The target is the bacterial osmotically inducible protein OsmC.

Target sequence: MKDKSKELTASVILVNDKLHFSGNVAGNEPVSIDYTPPLGDNLGYTSLELLLLSLTSCMGSAILTFLRKMGKTILACEIHADGTRKQEHPTGFSKITVNIMVKSPDVTDSDMLKVIKLSEDTYCPVWSMIKGNVEVDTKFTIDK

Starting minibinder: SLKKEHLTPEEEKDLKGMQSVYLELLENPALAYDFGLDPEEELAKGGGNPKEAFYVHASAIFKDDEDFLDAIELFRKKNQ

Co-folded model of the target and the binder:
Amino acid sequence: MKDKSKELTASVILVNDKLHFSGNVAGNEPVSIDYTPPLGDNLGYTSLELLLLSLTSCMGSAILTFLRKMGKTILACEIHADGTRKQEHPTGFSKITVNIMVKSPDVTDSDMLKVIKLSEDTYCPVWSMIKGNVEVDTKFTIDK
Amino acid sequence: SLKKEHLTPEEEKDLKGMQSVYLELLENPALAYDFGLDPEEELAKGGGNPKEAFYVHASAIFKDDEDFLDAIELFRKKNQ
Repeated sequence: MKDKSKELTASVILVNDKLHFSGNVAGNEPVSIDYTPPLGDNLGYTSLELLLLSLTSCMGSAILTFLRKMGKTILACEIHADGTRKQEHPTGFSKITVNIMVKSPDVTDSDMLKVIKLSEDTYCPVWSMIKGNVEVDTKFTIDK
Repeated sequence: SLKKEHLTPEEEKDLKGMQSVYLELLENPALAYDFGLDPEEELAKGGGNPKEAFYVHASAIFKDDEDFLDAIELFRKKNQ
């Protein structure tokens, strides 16, 4: 049974002789984590890929929750993140561009600007954790 | 216009939706933390009144949108 209160706990367990980890949070299916050859075998997401997935899913959960409660019809949603690496070590992201793509007959640009503002200010904690350390540019498209 | 006197139907629908999410999160602490809110800190903003906390919260987020700030105040007055 999951308890998602004030504190979260996660772990990785090494599952081969290289860098393949099984990532675990109680009550969830494990996630496979690895790296490219020669140190890894491409058996899972890398650390930075998990960061991008964390950011996009966090933004998406906030945006969809508000759009739906504001009475909008959501037919599809895709959120894409593109990260540009730094030129010096550690080579984390210098910039992340987030593209939010919503298919909806009734979402407007004004709706998207409002829910992005809500997400960036408060409702996406992942975004708040990286703000100021990484340049994040957020864009959207609405497909009818 | 120098003074906004009425909520548009769209503004009212937006604010009702935003308030609904906010109030639901205050009643569900585990979910609130996943959505970036601490229920105790939020309630303190409104002196223990969840509706007042919502108005403070929304006004802070949209502080640079004068028209929407006026809509929030009109919404507050209508629902007091």

The structures and binding effects described here may be plausible, but they are computed predictions, not measurements.

The first candidate puts asparagine in place of the binder's Asp14 and leucine in place of Phe62, and is likely a far poorer binder than the parent sequence, our starting design. Asp14, in helix 1, forms a salt bridge with the target's Lys114 but lies near its like-charged Asp111. Phe62, in helix 4, rests against the target's Lys114, Lys117 and Leu118. The candidate has no reliable placement, so we cannot apportion the damage.

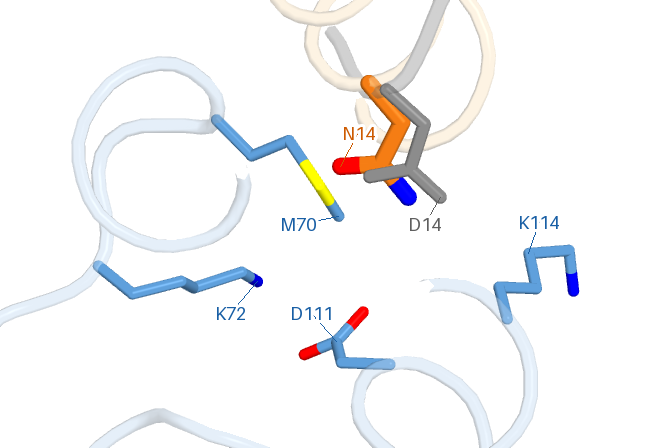
Asparagine in place of Asp14, with the old side chain gray, the new one orange, and the target's Met70, Lys72, Asp111 and Lys114 blue. Only one of the repeated predictions is pictured each time, with dashes for its possible hydrogen bonds; some don't hold up in repeat predictions, and the text doesn't count them.

Alanine in place of Ser20, with lysine in place of Phe68, is predicted to destabilize the complex severely. Ser20 only grazes the target's Lys69, whereas Phe68, in helix 5, lies against its Lys114. Setting one lysine against another could be repulsive, though the model settles on no pose in which to check.

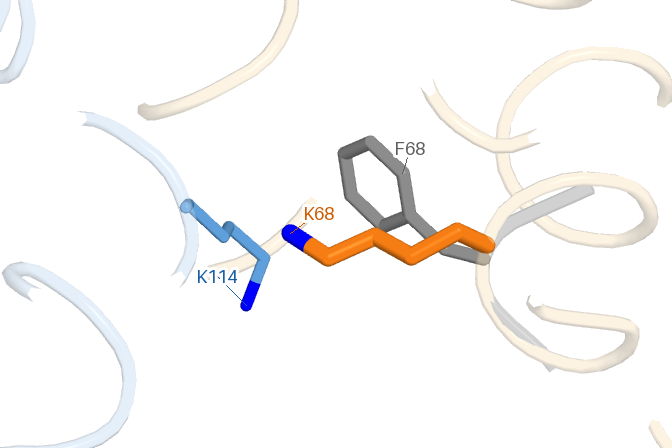
Lysine in place of Phe68, overlaid on the earlier pose beside the target's Lys114.

With phenylalanine in place of Leu31 and lysine in place of Leu37, predicted binding holds about steady. Phe31 just reaches the target's Thr65. Lys37 keeps the loop's packing on the target's Thr122 and Tyr123 and adds a hydrogen bond to Thr122, suggesting that its long carbon chain can stand in for leucine. Neither change is kept.

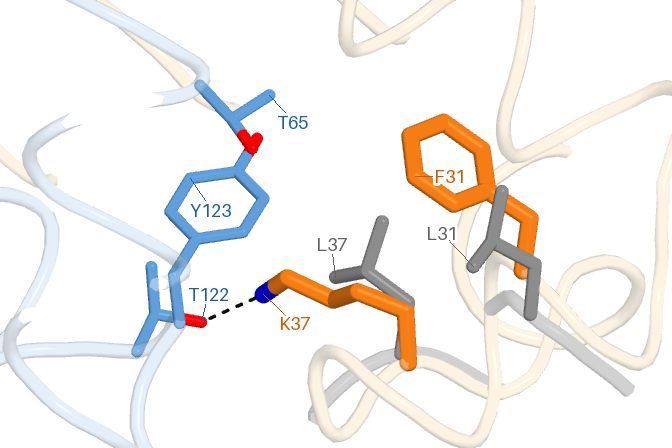
Lysine in place of Leu37 and phenylalanine in place of Leu31, with the target's Thr65, Thr122 and Tyr123.

Introducing isoleucine in place of Val21 and glutamine in place of Phe35 is expected to lower binding sharply. Val21 fits against the target's Thr65, Phe66 and Lys69, and Phe35, in helix 2, covers its Thr65 and Tyr123. No dependable pose emerges; crowding at the first site or polarity at the second could be responsible.

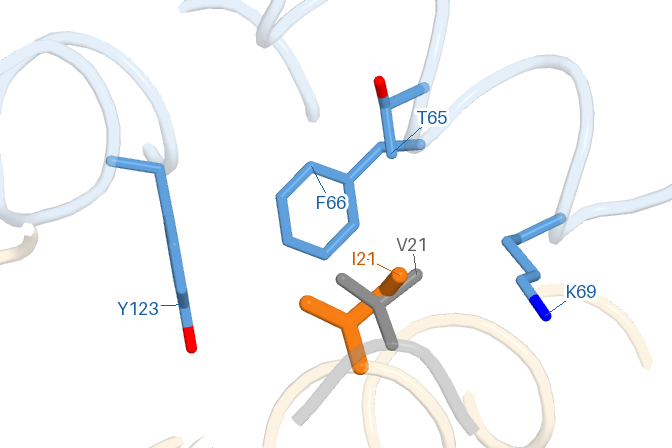
Isoleucine in place of Val21, with the target's Thr65, Phe66, Lys69 and Tyr123.

Phenylalanine in place of Tyr22 and asparagine in place of Tyr33 likely make a poorer binder than the parent sequence. Position 22 brushes the target's Tyr123 either way. Tyr33 spans the target's Ser5 and Lys6, but the shorter asparagine reaches only Ser5, and the binder's Met18 also leaves the target's Phe66. Lost packing plausibly explains the decline.

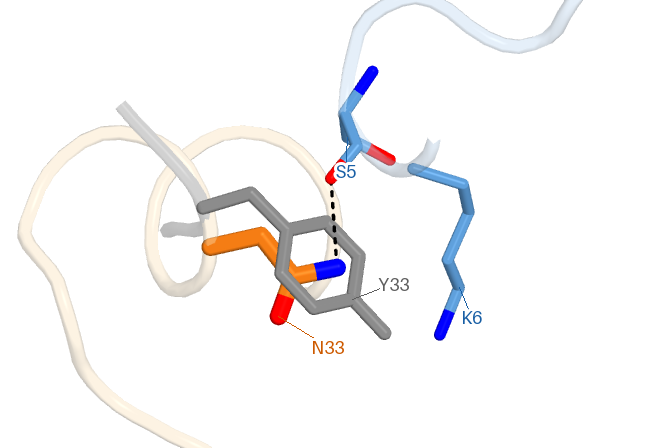
Asparagine in place of Tyr33, with the target's Ser5 and Lys6.

Tyrosine in place of both Asp14 and Gly17 greatly destabilizes the modelled complex, leaving its arrangement uncertain. The salt bridge to the target's Lys114 is forfeited, and a ring now stands where glycine skims the target's Lys69 and Met70. This face of helix 1 may lack room for so much bulk.

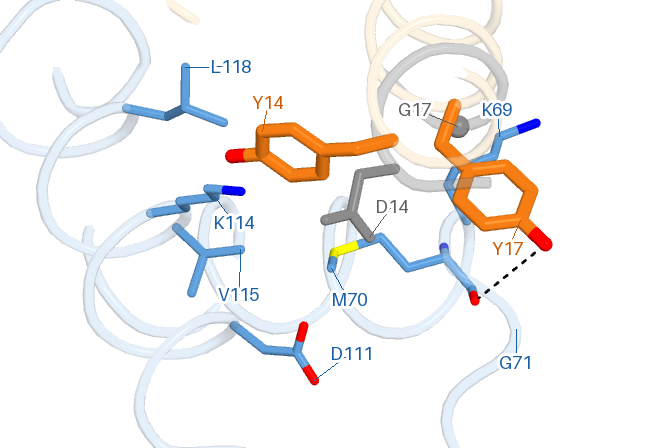
Tyrosine in place of Asp14 and Gly17, with target residues including Lys69, Met70, Asp111 and Lys114.

With isoleucine in place of Phe35 and methionine in place of Gly36, predicted binding deteriorates steeply. Met36 reaches from the loop to the target's Thr122 and Ser128, but Ile35 holds only its Tyr123, giving up Thr65. The binder's Val21 loses Thr65 too, and its Tyr33 loses the target's Lys6. The new contacts apparently cannot repay these losses.

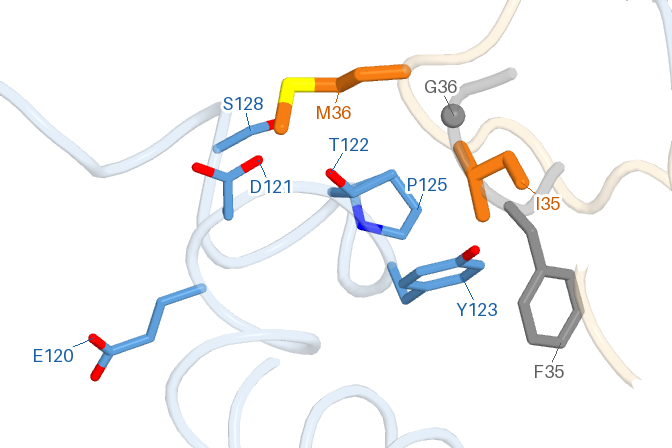
Isoleucine in place of Phe35 and methionine in place of Gly36, with the old binder overlaid on the new pose near the target's Thr122, Tyr123, Pro125 and Ser128.

Introducing histidine in place of Met18 and aspartate in place of Ser20 is expected to lower binding. Met18 nestles among the target's Phe66, Lys114 and Leu118. Histidine trades the Lys114 contact for packing and a hydrogen bond with the target's Tyr123, while Asp20 makes no lasting contact. Burying a polar ring in this oily patch may cost more than the bond returns.

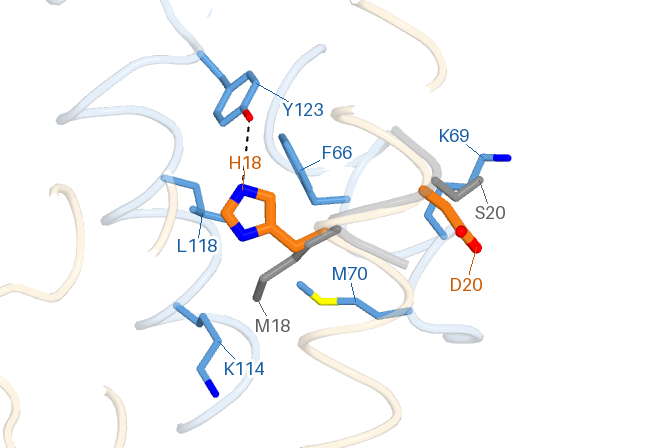
Histidine in place of Met18 and aspartate in place of Ser20, with target residues including Phe66, Lys69, Leu118 and Tyr123.

Threonine in place of Ser20 and phenylalanine in place of His57 likely give a much poorer binder, with no trustworthy pose. Ser20 is peripheral, but His57, in helix 4, lies against the target's Thr122 and Tyr123 and hydrogen-bonds to the latter. Phenylalanine cannot make that bond, which makes it the stronger suspect.

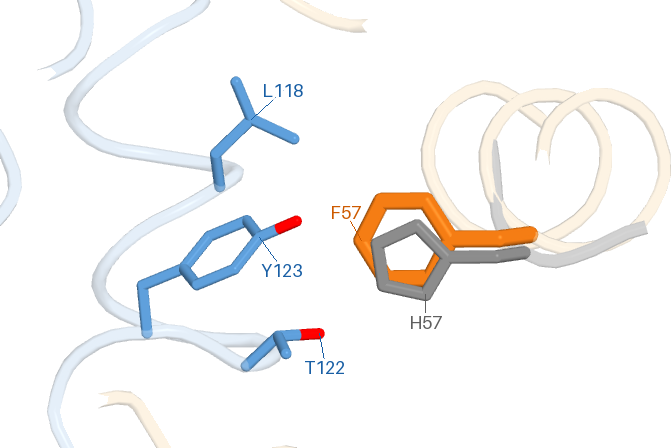
Phenylalanine in place of His57, with the target's Leu118, Thr122 and Tyr123.

The next candidate has lysine in place of Tyr33, tyrosine in place of both Phe35 and Phe68, and tryptophan in place of Phe62, and is predicted to destabilize the complex. Trp62 and Tyr68 retain their predecessors' partners, and Tyr35 hydrogen-bonds to the target's Thr65. However, Lys33 loses the target's Lys6, and the binder's Met18 and Ile61 lose the target's Phe66 and Leu118, respectively. The hydrophobic core of the interface seems to loosen.

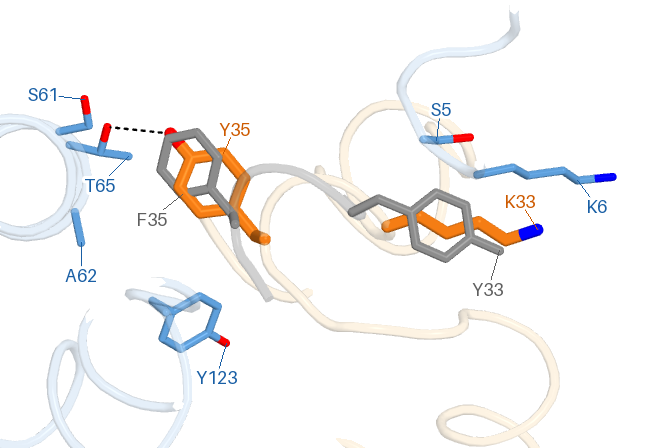
Tyrosine in place of Phe35 and lysine in place of Tyr33, with target residues including Ser5, Lys6, Thr65 and Tyr123.

With leucine in place of Glu24 and isoleucine in place of Phe35, computed binding deteriorates greatly. Leu24 loses glutamate's glancing contact with the target's Lys69. Ile35 lies on the target's Tyr123 and Pro125, and again neither it nor the binder's Val21 packs against the target's Thr65. The binder's Leu37 also slips off Tyr123.

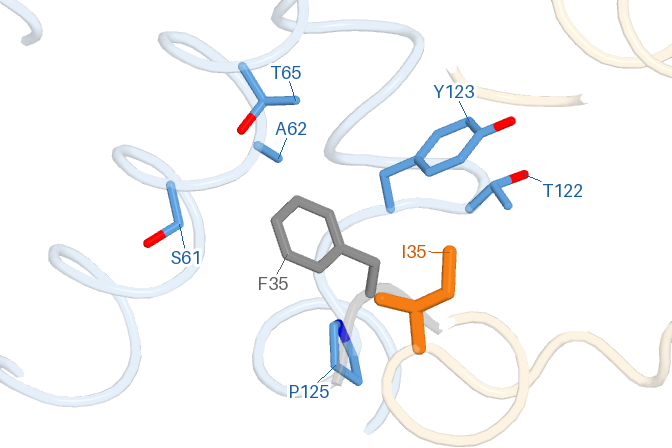
Isoleucine in place of Phe35, with target residues including Thr65, Tyr123 and Pro125.

Introducing leucine in place of Lys13, glutamine in place of both Gly17 and Phe62, and phenylalanine in place of His57 is expected to lower binding drastically. Lys13 normally lies along the target's Met70 and Gly71. Helix 4 gives up both its hydrogen bond to the target's Tyr123 and a ring against its Leu118, but without a credible pose no single cause stands out.

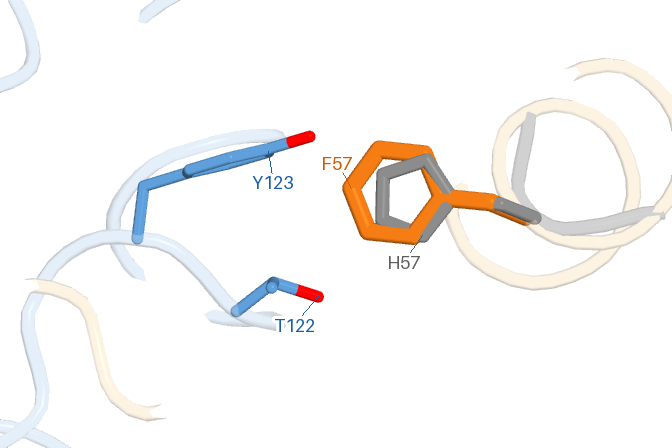
Phenylalanine in place of His57, overlaid on the earlier pose beside the target's Thr122 and Tyr123.

Asparagine in place of Asp14, with valine in place of Ile61, likely makes a better binder, and this becomes the parent sequence. Asn14 stays against the target's Met70 and exchanges the Lys114 salt bridge for a hydrogen bond to its Asp111, presumably relieving charge repulsion. Val61 keeps isoleucine's contacts with the target's Lys117, Leu118 and Asp121. Since Asn14 is tolerated here, the first candidate's trouble probably involves Leu62.

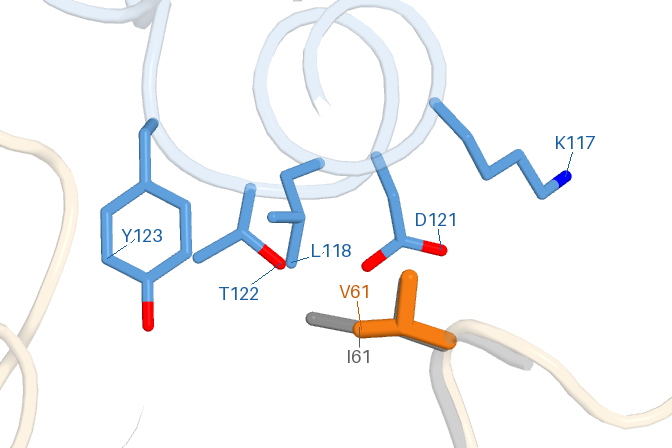
Valine in place of Ile61, with target residues including Lys117, Leu118 and Asp121.

Aspartate in place of Glu10 and methionine in place of Phe35 are predicted to stabilize the complex, and both carry forward. Asp10 remains near the target's Asp111 but gains a salt bridge to its Lys72. Met35 lies against the target's Ala62 and Tyr123, perhaps adapting more readily than a rigid ring. Either change could account for the gain.

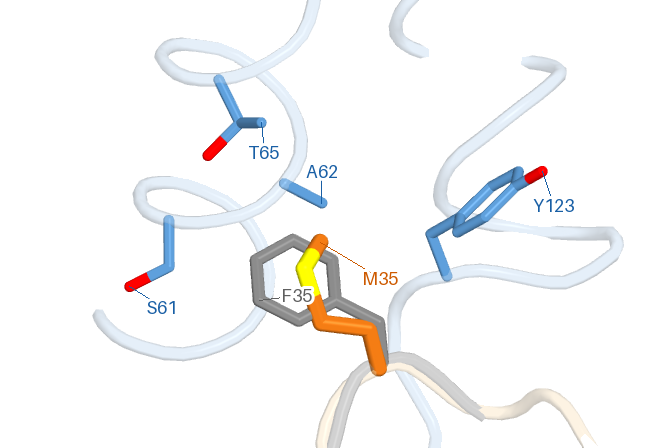
Methionine in place of Phe35, with the target's Ser61, Ala62, Thr65 and Tyr123.

With isoleucine in place of both Val21 and Glu24, phenylalanine in place of Met35 and asparagine in place of Asp65, predicted binding falls far below the parent sequence's. Ile21 keeps valine's partners and Phe35 resumes its old contacts, while the binder's Lys13 loses the target's Met70. These modest shifts hardly explain the drop, though removing acids near the target's Lys69 and Lys114 may contribute.

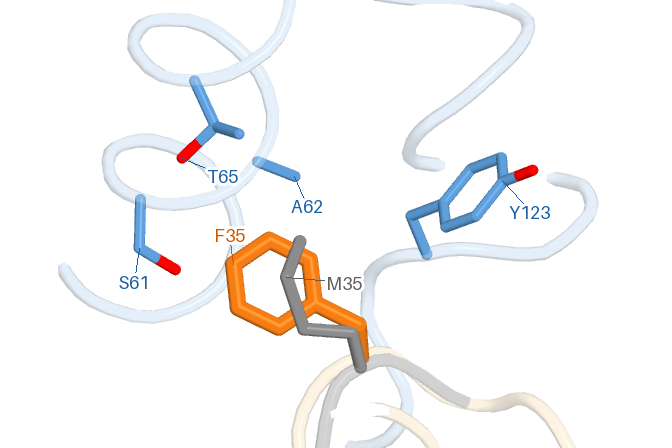
Phenylalanine in place of Met35, with the target's Ser61, Ala62, Thr65 and Tyr123.

Introducing tyrosine in place of Gly17 and isoleucine in place of Leu25 is expected to lower binding severely. Leu25 normally leans on the target's Tyr123, and a branch nearer the backbone could disturb that fit. Like every other candidate that enlarges Gly17, this one finds no convincing pose, suggesting tight clearance by the target's Lys69 and Met70.

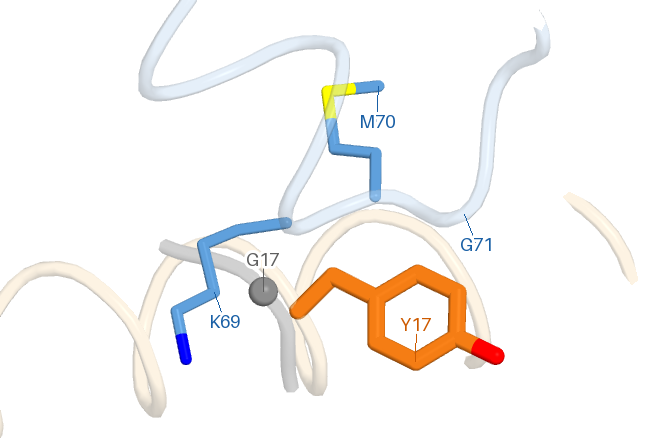
Tyrosine in place of Gly17, with the target's Lys69, Met70 and Gly71.

Leucine in place of Lys13, isoleucine in place of Met18, tryptophan in place of Tyr33 and threonine in place of Asp34 likely give a better binder, and all are adopted. In the parent sequence, Met18 touches the target's Met70, Lys114 and Leu118; Ile18 swaps Lys114 for Phe66, while the binder's Asn14 picks up Lys114. Trp33 spans the target's Ser5 and Lys6, and Leu13 and Thr34 merely brush its Met70 and Pro125. Better hydrophobic packing is plausible, though no change is tested alone.

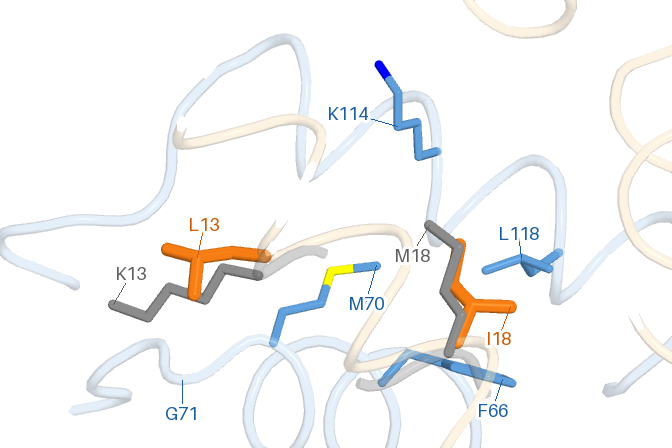
Isoleucine in place of Met18 and leucine in place of Lys13, with the target's Phe66, Met70, Gly71, Lys114 and Leu118.

Serine in place of Ile18 and lysine in place of Trp33 strongly destabilize the predicted complex, which no longer has a well-defined pose. Serine is probably too small and polar for the target's Phe66, Met70 and Leu118, and lysine brings a like charge toward its Lys6.

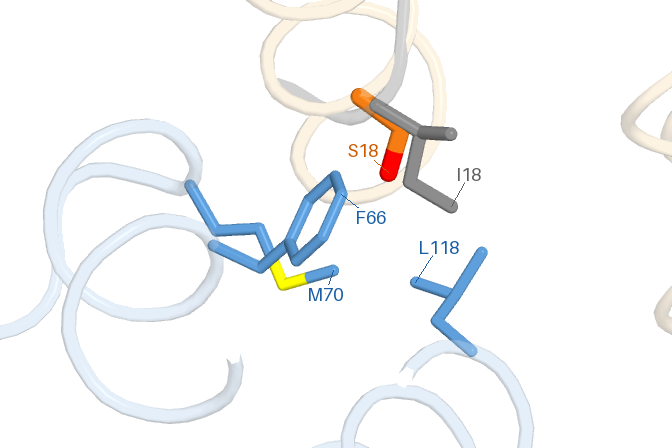
Serine in place of Ile18, overlaid on the earlier pose beside the target's Phe66, Met70 and Leu118.

With phenylalanine in place of Leu31 and isoleucine in place of Met35, modelled binding deteriorates. Neither residue at position 31 holds a steady contact. Met35 spans the target's Thr65 and Tyr123 in this parent sequence, whereas Ile35 lies on Tyr123 and Pro125, and the binder's Val21 and Leu37 lose Thr65 and Tyr123, respectively. The recurring pattern suggests that isoleucine's branched shape unsettles its neighbours.

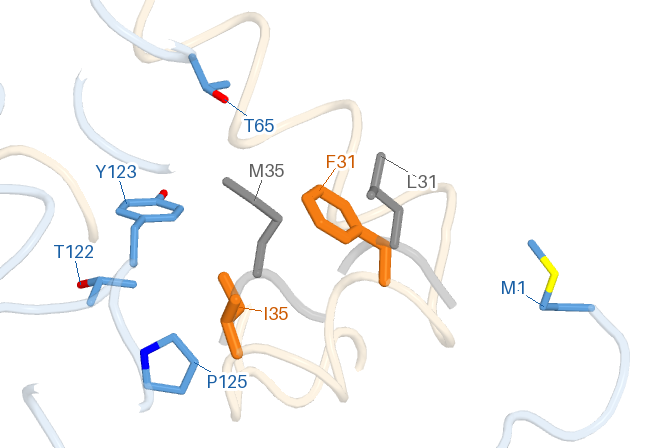
Isoleucine in place of Met35 and phenylalanine in place of Leu31, with target residues including Thr65, Tyr123 and Pro125.

The best design therefore carries Asp10, Leu13, Asn14, Ile18, Trp33, Thr34, Met35 and Val61. Its interface is confidently modelled, and it is predicted to bind far better than the starting design.

Final sequence: SLKKEHLTPDEELNLKGIQSVYLELLENPALAWTMGLDPEEELAKGGGNPKEAFYVHASAVFKDDEDFLDAIELFRKKNQ

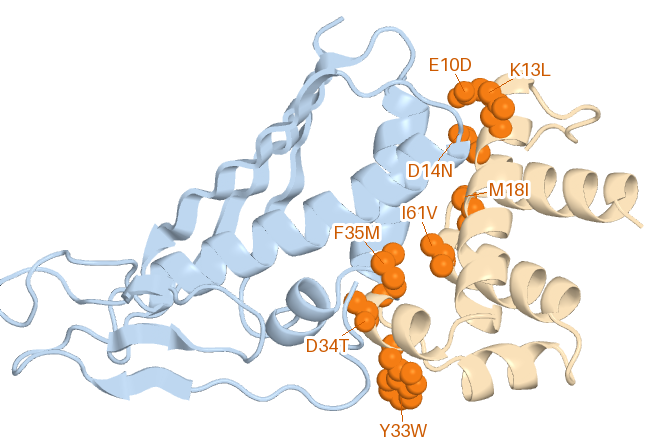
The final complex, with the target pale blue, the binder pale orange, and side chains that differ from the start as orange spheres.

The predictions favor a hydrophobic centre, with the binder's Ile18 and Val21 covering the target's Thr65, Phe66, Met70 and Leu118, and Val61 and Phe62 against its Lys117 and Leu118. The binder's Leu25, Met35, Leu37 and hydrogen-bonding His57 surround the target's Tyr123. At the rim, the models favor aromatic rings at binder positions 33 and 68, against the target's Lys6 and Lys114, a neutral hydrogen-bonding residue at 14 facing its Asp111, and acids at 10 and 24, which in the final model form salt bridges with its Lys72 and Lys69.

With the caution that changes always come in combination, the predictions argue against bulk at binder position 17, polar residues at 18, isoleucine at 21 or 35, and giving up His57's hydrogen bond or the rings at 33, 62 and 68. An added hydrogen bond seems a poor trade when it disturbs the surrounding packing.